# Shaping a Nanobody Interface on a Tetratricopeptide Repeat Protein

A helical surface that mixes charged and hydrophobic side chains poses a problem of balance. A binder must cover the nonpolar groups without stripping water from charges it cannot pair, and it must do so with shapes its loops can adopt. The site examined here, on a tetratricopeptide repeat protein from Planctomycetaceae, presented this problem to a nanobody.

Target sequence: MAAEDQIYDEALKLKEAGDIEAAVAKWFEGIELNPNHAITHSALAVHLHRLGRKEEAVKHAKRVTEIEPNDAFSFTQLSVICQRCGLIPEAEEAMARAHMISGHRH

Starting nanobody: QVQLVESGGGLVQAGGSLRLSCAASGRTFSIVIMGWFRQAPGKEREFVAAILWDDGITYYADSVKGRFTISRDNAKNTVYLQMNSLKPEDTAVYYCAAAVAGFRFGSSKGFYYWGQGTQVTVSS

The two are predicted to dock like this:
Amino acid sequence: MAAEDQIYDEALKLKEAGDIEAAVAKWFEGIELNPNHAITHSALAVHLHRLGRKEEAVKHAKRVTEIEPNDAFSFTQLSVICQRCGLIPEAEEAMARAHMISGHRH
Amino acid sequence: QVQLVESGGGLVQAGGSLRLSCAASGRTFSIVIMGWFRQAPGKEREFVAAILWDDGITYYADSVKGRFTISRDNAKNTVYLQMNSLKPEDTAVYYCAAAVAGFRFGSSKGFYYWGQGTQVTVSS
């Protein structure tokens, strides 16, 4: 198991214990080790938003789309986070991108 | 921490329908996304459908899009998979899974809680 995956699991334990702030701090340690660890950015987007850190949440959701540009879920997550943060044109653009990725396979 | 129990599997004729249920218990407030995966004998587990717990936004594998519908009842902590127009190639063990942090499309990574699975068999 890679070191950043171990850090991710440690952060998950902190989150499950109810300490979201500590979990986020731990996920940031994982990003320093591997800046391209997509699942950690995904988790940060969710939990930074829950902490009210909306601009940071959007940044990390965008980062996932940059790491995995052909993953429709990354754009769906970005759309949801943008919408919750009041960034409506950005949310619409991300959802359109997700549909384009999914729809081109028919 | 989170326990998942599937039900609703069985034997059905091609073209028929089944509805799977997945009841979640334990720390269900932690759930970010629920999904269904399936595994046919001798094949790798594959993604079927997912639903974002809070927003209800859904996602489907191309092979099931238009035939399967994922839905949720948050009051009962239950996710459903309505499977219509079933084909023999849909035969598999169907697993309910939950992610409580991040996840990646088409991958079981991030899905830490799993049910034991329910068998779906579609006869021609």

All structures were predicted, and every effect reflects the predicting model's score for the interface rather than a measurement. A script chose the replacements, and each design was compared with its parent, the best design up to that point. Numbering runs sequentially along each chain and follows no antibody scheme. Replacements always belong to the binder, and the partners they touch belong to the target.

## The binding loops and their charged surroundings

The first design, Y59W/F105N/Y112F, altered aromatic residues in CDR2 and CDR3. Y59 had rested against target F73 and T76, and F105 against F73, while Y112 lay on Y8 and L12 and hydrogen-bonded to D9. Predicted binding was weaker. No reliable pose emerged, although losing the ring at 105 or the hydroxyl at 112 could have contributed.

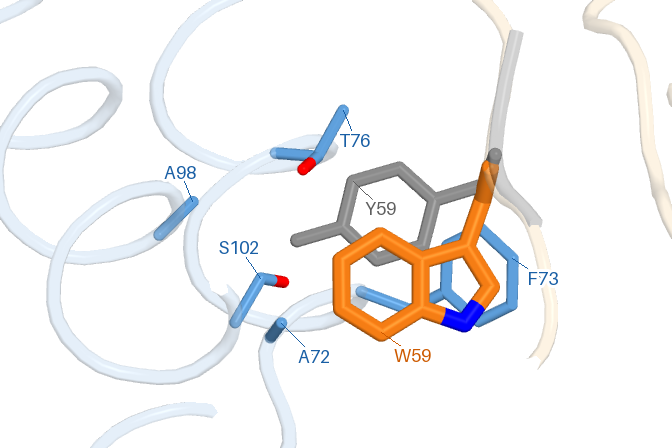
Y59W is laid onto the parent's pose near target F73 and T76, with the old side chain gray, the new one orange and target residues blue. Dashes in these pictures mark polar contacts in a single prediction; some don't hold up in repeat predictions, and the text doesn't count them.

In L52I/G102L/R104K/F105Q, the original L52 had grazed target V80, and G102 had made a backbone hydrogen bond to Y8. R104 had touched I39 and paired with E68, and F105 had met F73. The calculation disfavored this design and could not place it with confidence. A polar residue at 105 was again one possible cause among several.

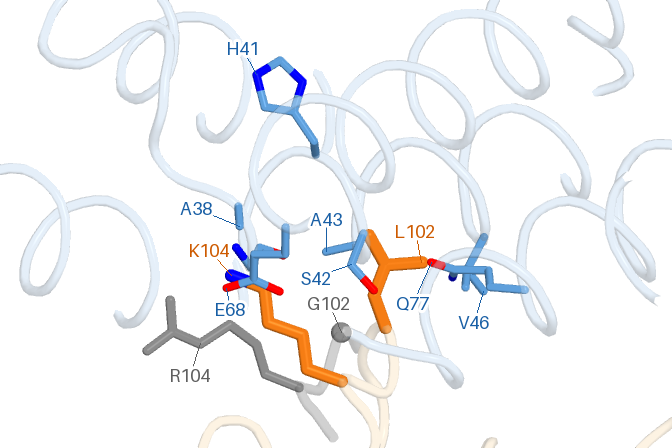
G102L and R104K are overlaid on the parent's pose beside target I39, S42 and E68.

V32E/Y112R put charges in place of a valine at the fringe of target V46 and R50 and the tyrosine that contacted Y8, L12 and D9. Predicted binding was stronger, and this design became the parent. E32 formed salt bridges with target K15 and R50, while R112 paired with D9 and stayed against L12. Elsewhere, binder F103 gained Q77 and R104 gained D71, although S30 and V100 lost contacts with E16. Charge complementarity probably explained the gain, but neither replacement was tested alone.

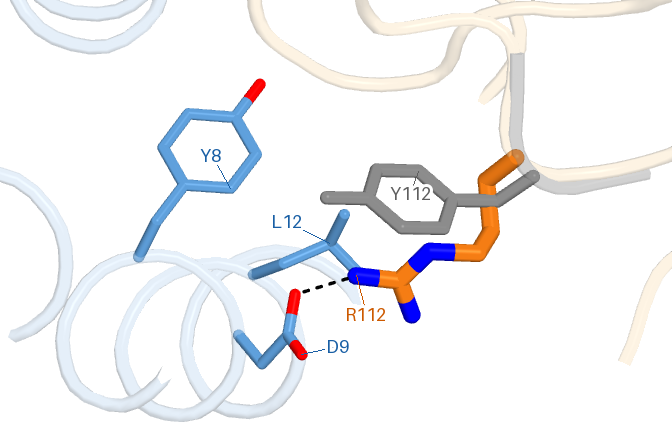
Y112R is shown with target Y8, D9 and L12.

R27I/G102P/K109D/R112I changed the residues that hydrogen-bonded to the target E16 backbone (R27) and to Y8 (G102), brushed I39 (K109), and engaged D9 and L12 (R112). The result was far inferior by the score, with no dependable pose. Isoleucine could not have kept the D9 salt bridge, and proline may have distorted CDR3.

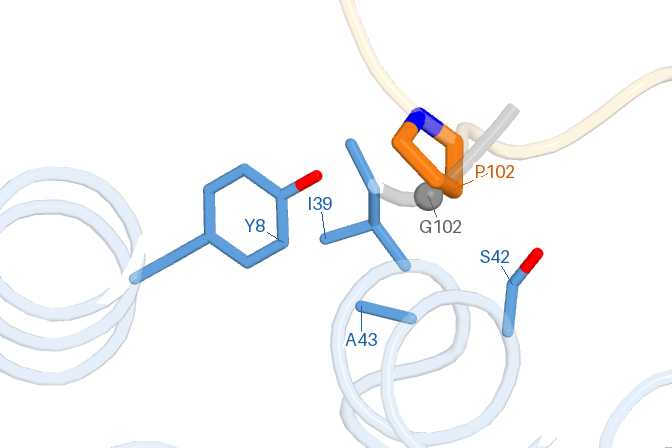
G102P appears among target Y8, I39, S42 and A43.

Next came S30D/F103Q/F105R/G110V. S30 and F103 had made backbone hydrogen bonds to target K15 and S42, respectively. The F103 ring had lain against Q77, F105 had covered F73 and T76, and G110 had just reached I39. Predicted binding was much weaker. The geometry was uncertain, but making both phenylalanines polar plausibly removed important nonpolar packing.

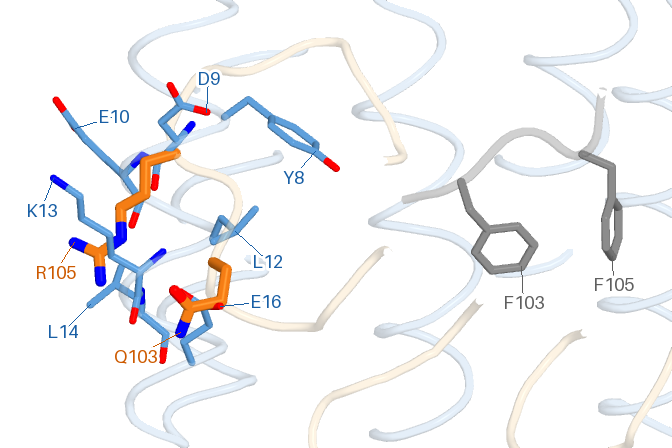
F105R and F103Q are laid onto the parent's pose, with target Y8, D9, L12 and E16 drawn.

V100D/A101I/F103Y addressed the stretch where V100 touched target L12 and bonded through its backbone to K15, A101 sat against target W27, and F103 met S42 and Q77. It was computed to be strongly unfavorable and gave no trustworthy pose. A carboxylate beside L12 or extra bulk at 101 may have been responsible.

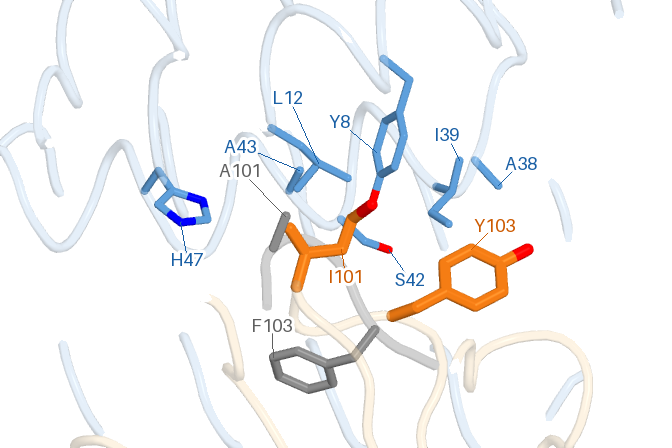
A101I and F103Y are shown near target Y8, L12, I39 and S42.

F103P/K109E removed the ring lying on target Q77 and reversed a charge at the edge of I39. The design was inferior by the score. P103 kept the backbone hydrogen bond to S42 but lacked the Q77 packing, and binder G102 lost its bond to Y8. E109 settled on I39 close to target E68, so repulsion may have compounded the loss of the ring.

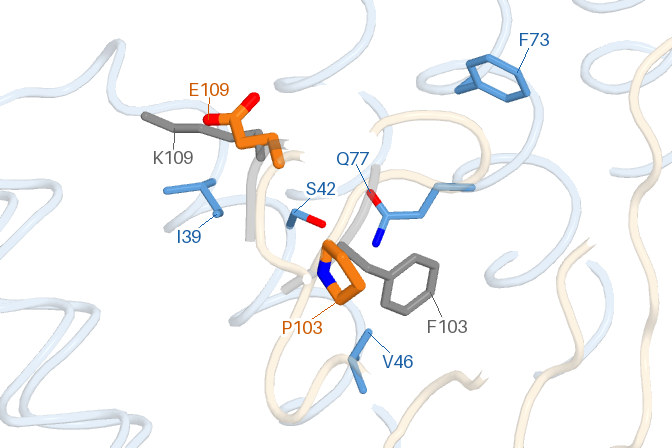
F103P and K109E are drawn with target I39, S42, F73 and Q77.

Within CDR1, F29R/E32D replaced a residue that skimmed target E16 and shortened the carboxylate paired with K15 and R50. Predicted binding weakened. D32 retained both salt bridges, R29 found no steady partner, and the bond from binder G102 to Y8 disappeared. These contacts did not clearly explain the result.

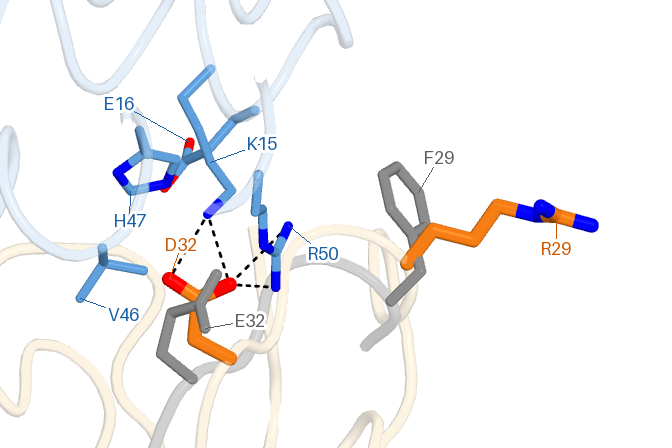
E32D and F29R appear beside target K15, E16 and R50.

## The surface around target F73 and V80

R27N/Y59F/F105L/G110T spanned the binding loops. R27 had bonded to the target E16 backbone, Y59 had lightly touched target A72, T76 and S102, F105 had covered F73 and T76, and G110 had grazed I39. The calculation favored this design, which became the new parent. N27 preserved the backbone bond, F59 packed against T76, L105 stayed on F73, and T110 had no consistent partner. Binder S30, A101 and F103 gained packing on K15, A43 and V80, respectively. Better nonpolar fit was a plausible reason, though no single replacement could be credited. The G102 bond to Y8 was lost here too, suggesting that it was dispensable.

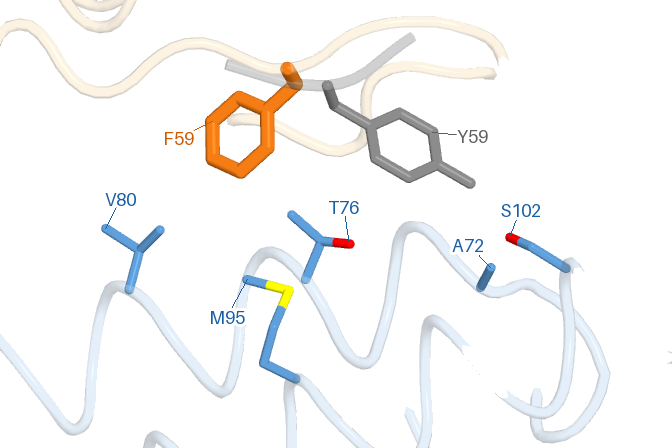
Y59F is shown with target A72, T76, V80 and M95.

From this parent came S30R/F59D/G102F/F103L. S30 had contacted target K15 and E16, and F59 had contacted T76. G102 had loosely bordered S42, A43, V46 and Q77, while F103 lay among V46, Q77, V80 and R84. Predicted binding was far weaker, and the complex could not be modelled reliably. A charge at 59 and rearranged bulk in CDR3 were both possible causes.

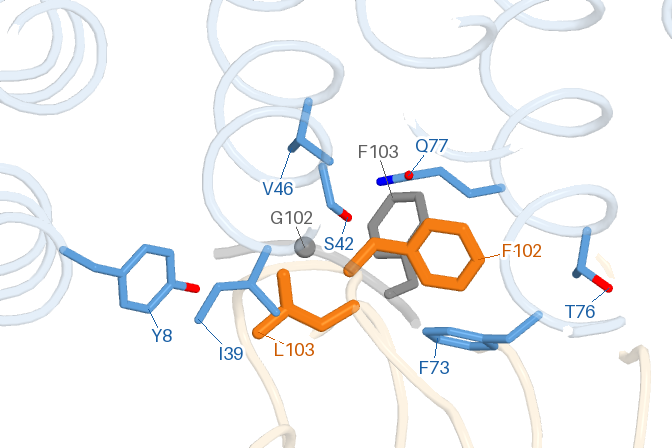
F103L and G102F are drawn among target S42, V46, F73 and Q77.

N27R/D55M/L105M altered the residues that bonded to the target E16 backbone, paired with R84 and touched F73, respectively. It was strongly disfavored by the calculation. R27 and M105 kept their predecessors' contacts, but M55 only brushed V80, Q83 and R84. Binder D54 switched its salt bridge from R50 to R84, and packing on K15 and A43 was lost. Removing the charge at 55 seemed the likeliest cause, although it was not isolated.

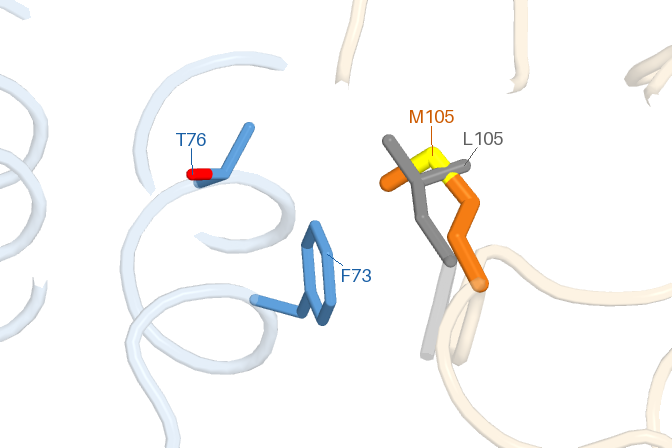
L105M appears beside target F73 and T76.

In S30Q/G102F/F103I/G106Q, the outgoing serine had touched target K15 and E16, and the phenylalanine had occupied the patch around V46, Q77 and V80. G102 had bordered that patch, and G106 had skimmed F73. The design was markedly inferior by the score. In a shifted pose, F102 took over the patch and I103 moved to I39 and F73. Q30 kept the K15 backbone bond and E16 packing, while Q106 made no lasting contact. Binder A101 lost target W27 and A43, and binder F47 lost F73, suggesting that the rearrangement cost packing elsewhere.

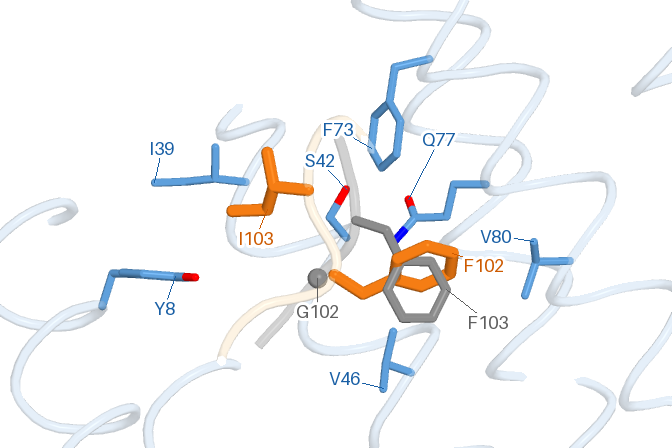
F103I and G102F are shown with target I39, V46, F73, Q77 and V80.

F59L/L105Y/G106A/Y113K changed the residues resting on target T76 (F59), meeting or grazing F73 (L105 and G106), and both packing and hydrogen-bonding with E16 (Y113). It was computed to be unfavorable. L59 and Y105 both touched F73, A106 had no stable partner, and K113 formed a salt bridge with E16. These contacts apparently did not repay the packing lost on T76, E16 and A43, or that between binder F47 and F73.

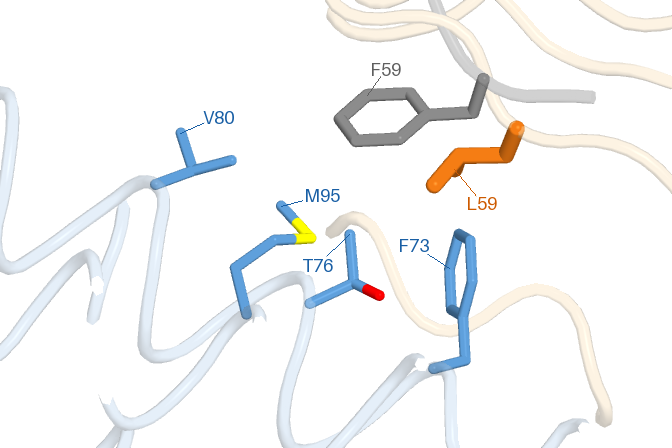
F59L is drawn near target F73, T76, V80 and M95.

## CDR3 and the helix bearing target I39 and S42

A101D/G102F/G106A enlarged small CDR3 residues. A101 had nestled against target W27 and A43, whereas G102 had only marginal contacts around S42 and V46, and G106 with F73. Predicted binding was much weaker. The pose shifted, with F102 covering V46, Q77 and V80 and bonding through its backbone to S42, while binder F103 left V46 for I39. D101 scarcely reached Y8, and A106 had no regular contact. A carboxylate was probably ill suited to the nonpolar site that alanine had filled, though F102 may have shared the blame.

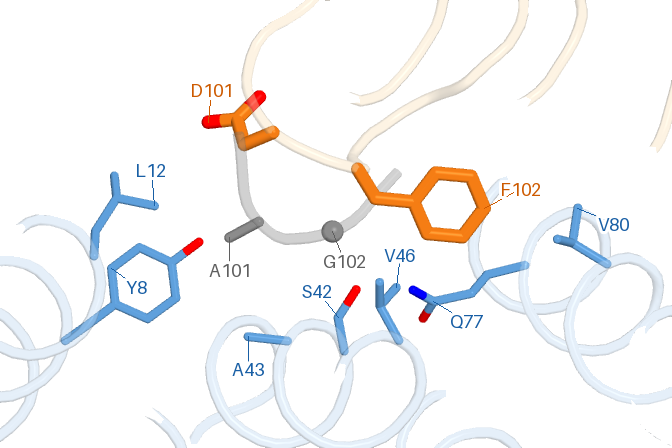
G102F and A101D appear with target Y8, S42, A43, V46 and V80.

A101I/F103Y/L105F added bulk to the residues touching target W27 and A43, the V46 and V80 patch, and F73, respectively. The calculation strongly disfavored it. I101 kept its partners and added L12, while Y103 moved to A38, I39 and S42 and hydrogen-bonded to E68. However, F105 held no steady contact, binder F47 lost F73, and S30 lost its hold on K15. A larger residue at 101 may have compromised the fit of neighboring loops despite its local gains.

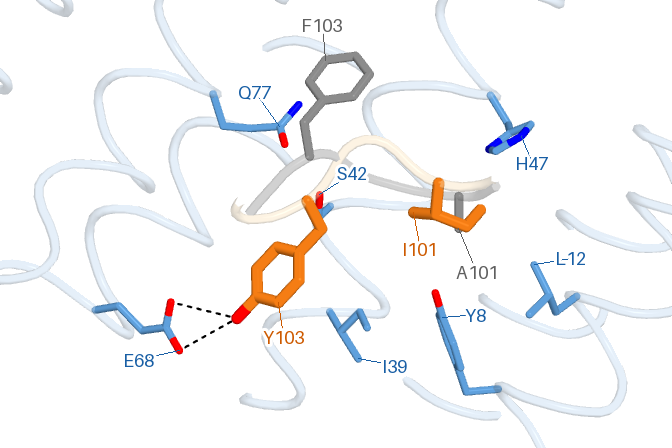
F103Y and A101I are shown beside target L12, I39, S42 and E68.

L52S/F103R/R104S/L105F replaced L52 on target V80, F103 on the surrounding patch, and L105 on F73. It also removed R104, which had lain along A38, I39, S42 and V64 and paired with E68. The design was far inferior by the score and lacked a credible pose. Lost packing, the missing salt bridge and a positive charge introduced near target R84 could each have contributed.

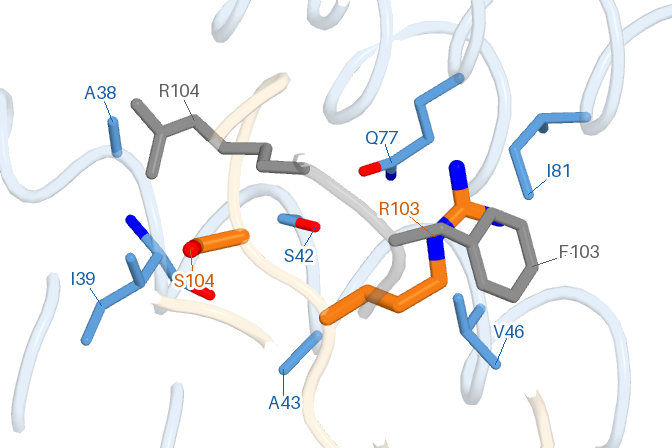
F103R and R104S are overlaid on the parent's pose near target A38, I39, V46 and Q77.

L52I/G102M/F103Y changed the leucine on target V80, the glycine bordering S42, A43, V46 and Q77, and the phenylalanine among V46, Q77, V80 and R84. Predicted binding was much stronger, and all these replacements were kept. In a shifted pose, M102 packed against V46, F73, Q77 and V80 and made a backbone hydrogen bond to S42. Y103 lay on A38, I39 and E68 and hydrogen-bonded to E68. Binder I52, F59 and R104 gained packing on F73, although F47 lost it and A101 lost target W27. Flexible methionine may have filled the nonpolar patch while tyrosine found a site suited to both its ring and its hydroxyl. L52I and F103Y had each appeared in disfavored designs, so the benefit probably depended on the combination.

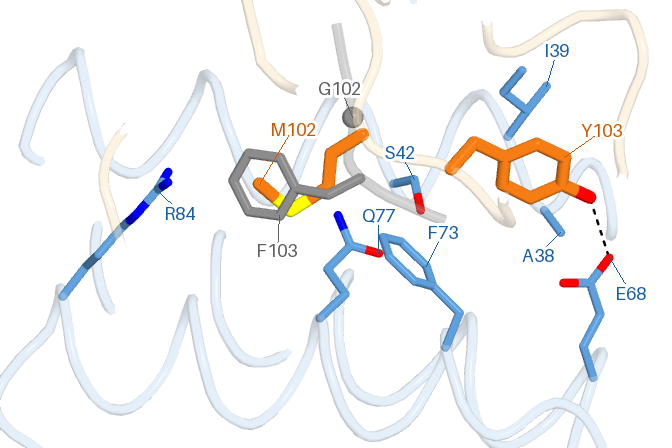
F103Y and G102M are drawn with target A38, I39, S42, E68, F73 and Q77.

## The interface as a whole

This last design was the best overall. It was far superior to the starting nanobody by the score, and its interface was predicted with confidence. It carried R27N/V32E/L52I/Y59F/G102M/F103Y/F105L/G110T/Y112R.

Final nanobody: QVQLVESGGGLVQAGGSLRLSCAASGNTFSIEIMGWFRQAPGKEREFVAAIIWDDGITFYADSVKGRFTISRDNAKNTVYLQMNSLKPEDTAVYYCAAAVAMYRLGSSKTFRYWGQGTQVTVSS

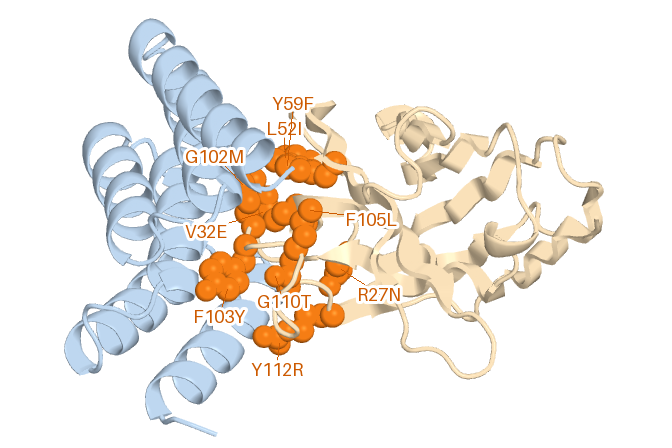
The final complex is shown with the target pale blue, the binder pale orange and the side chains that differ from the start as orange spheres.

The predictions favored a hydrophobic center surrounded by matched charges. At the center, binder I33, I52, F59 and L105 gathered around target F73. Methionine at 102 covered V46 and V80, accompanied by tyrosine at 103 reaching I39 and E68. Around them, acidic binder residues met basic partners, E32 with K15 and R50 and D55 with R84. Basic binder residues R104, K109 and R112 paired with target E68, D5 and D9, while N27, S30, V100 and Y113 supplied hydrogen bonds around K15 and E16.

The calculation disfavored designs that removed these charges, put strongly polar side chains at 59, 103 or 105, or enlarged A101. Bulk alone did not suffice at 102, since designs with leucine, proline or phenylalanine there all fell below their parents. Because every design combined replacements, these preferences are best read as applying to groups of residues, above all the neighboring pair at 102 and 103.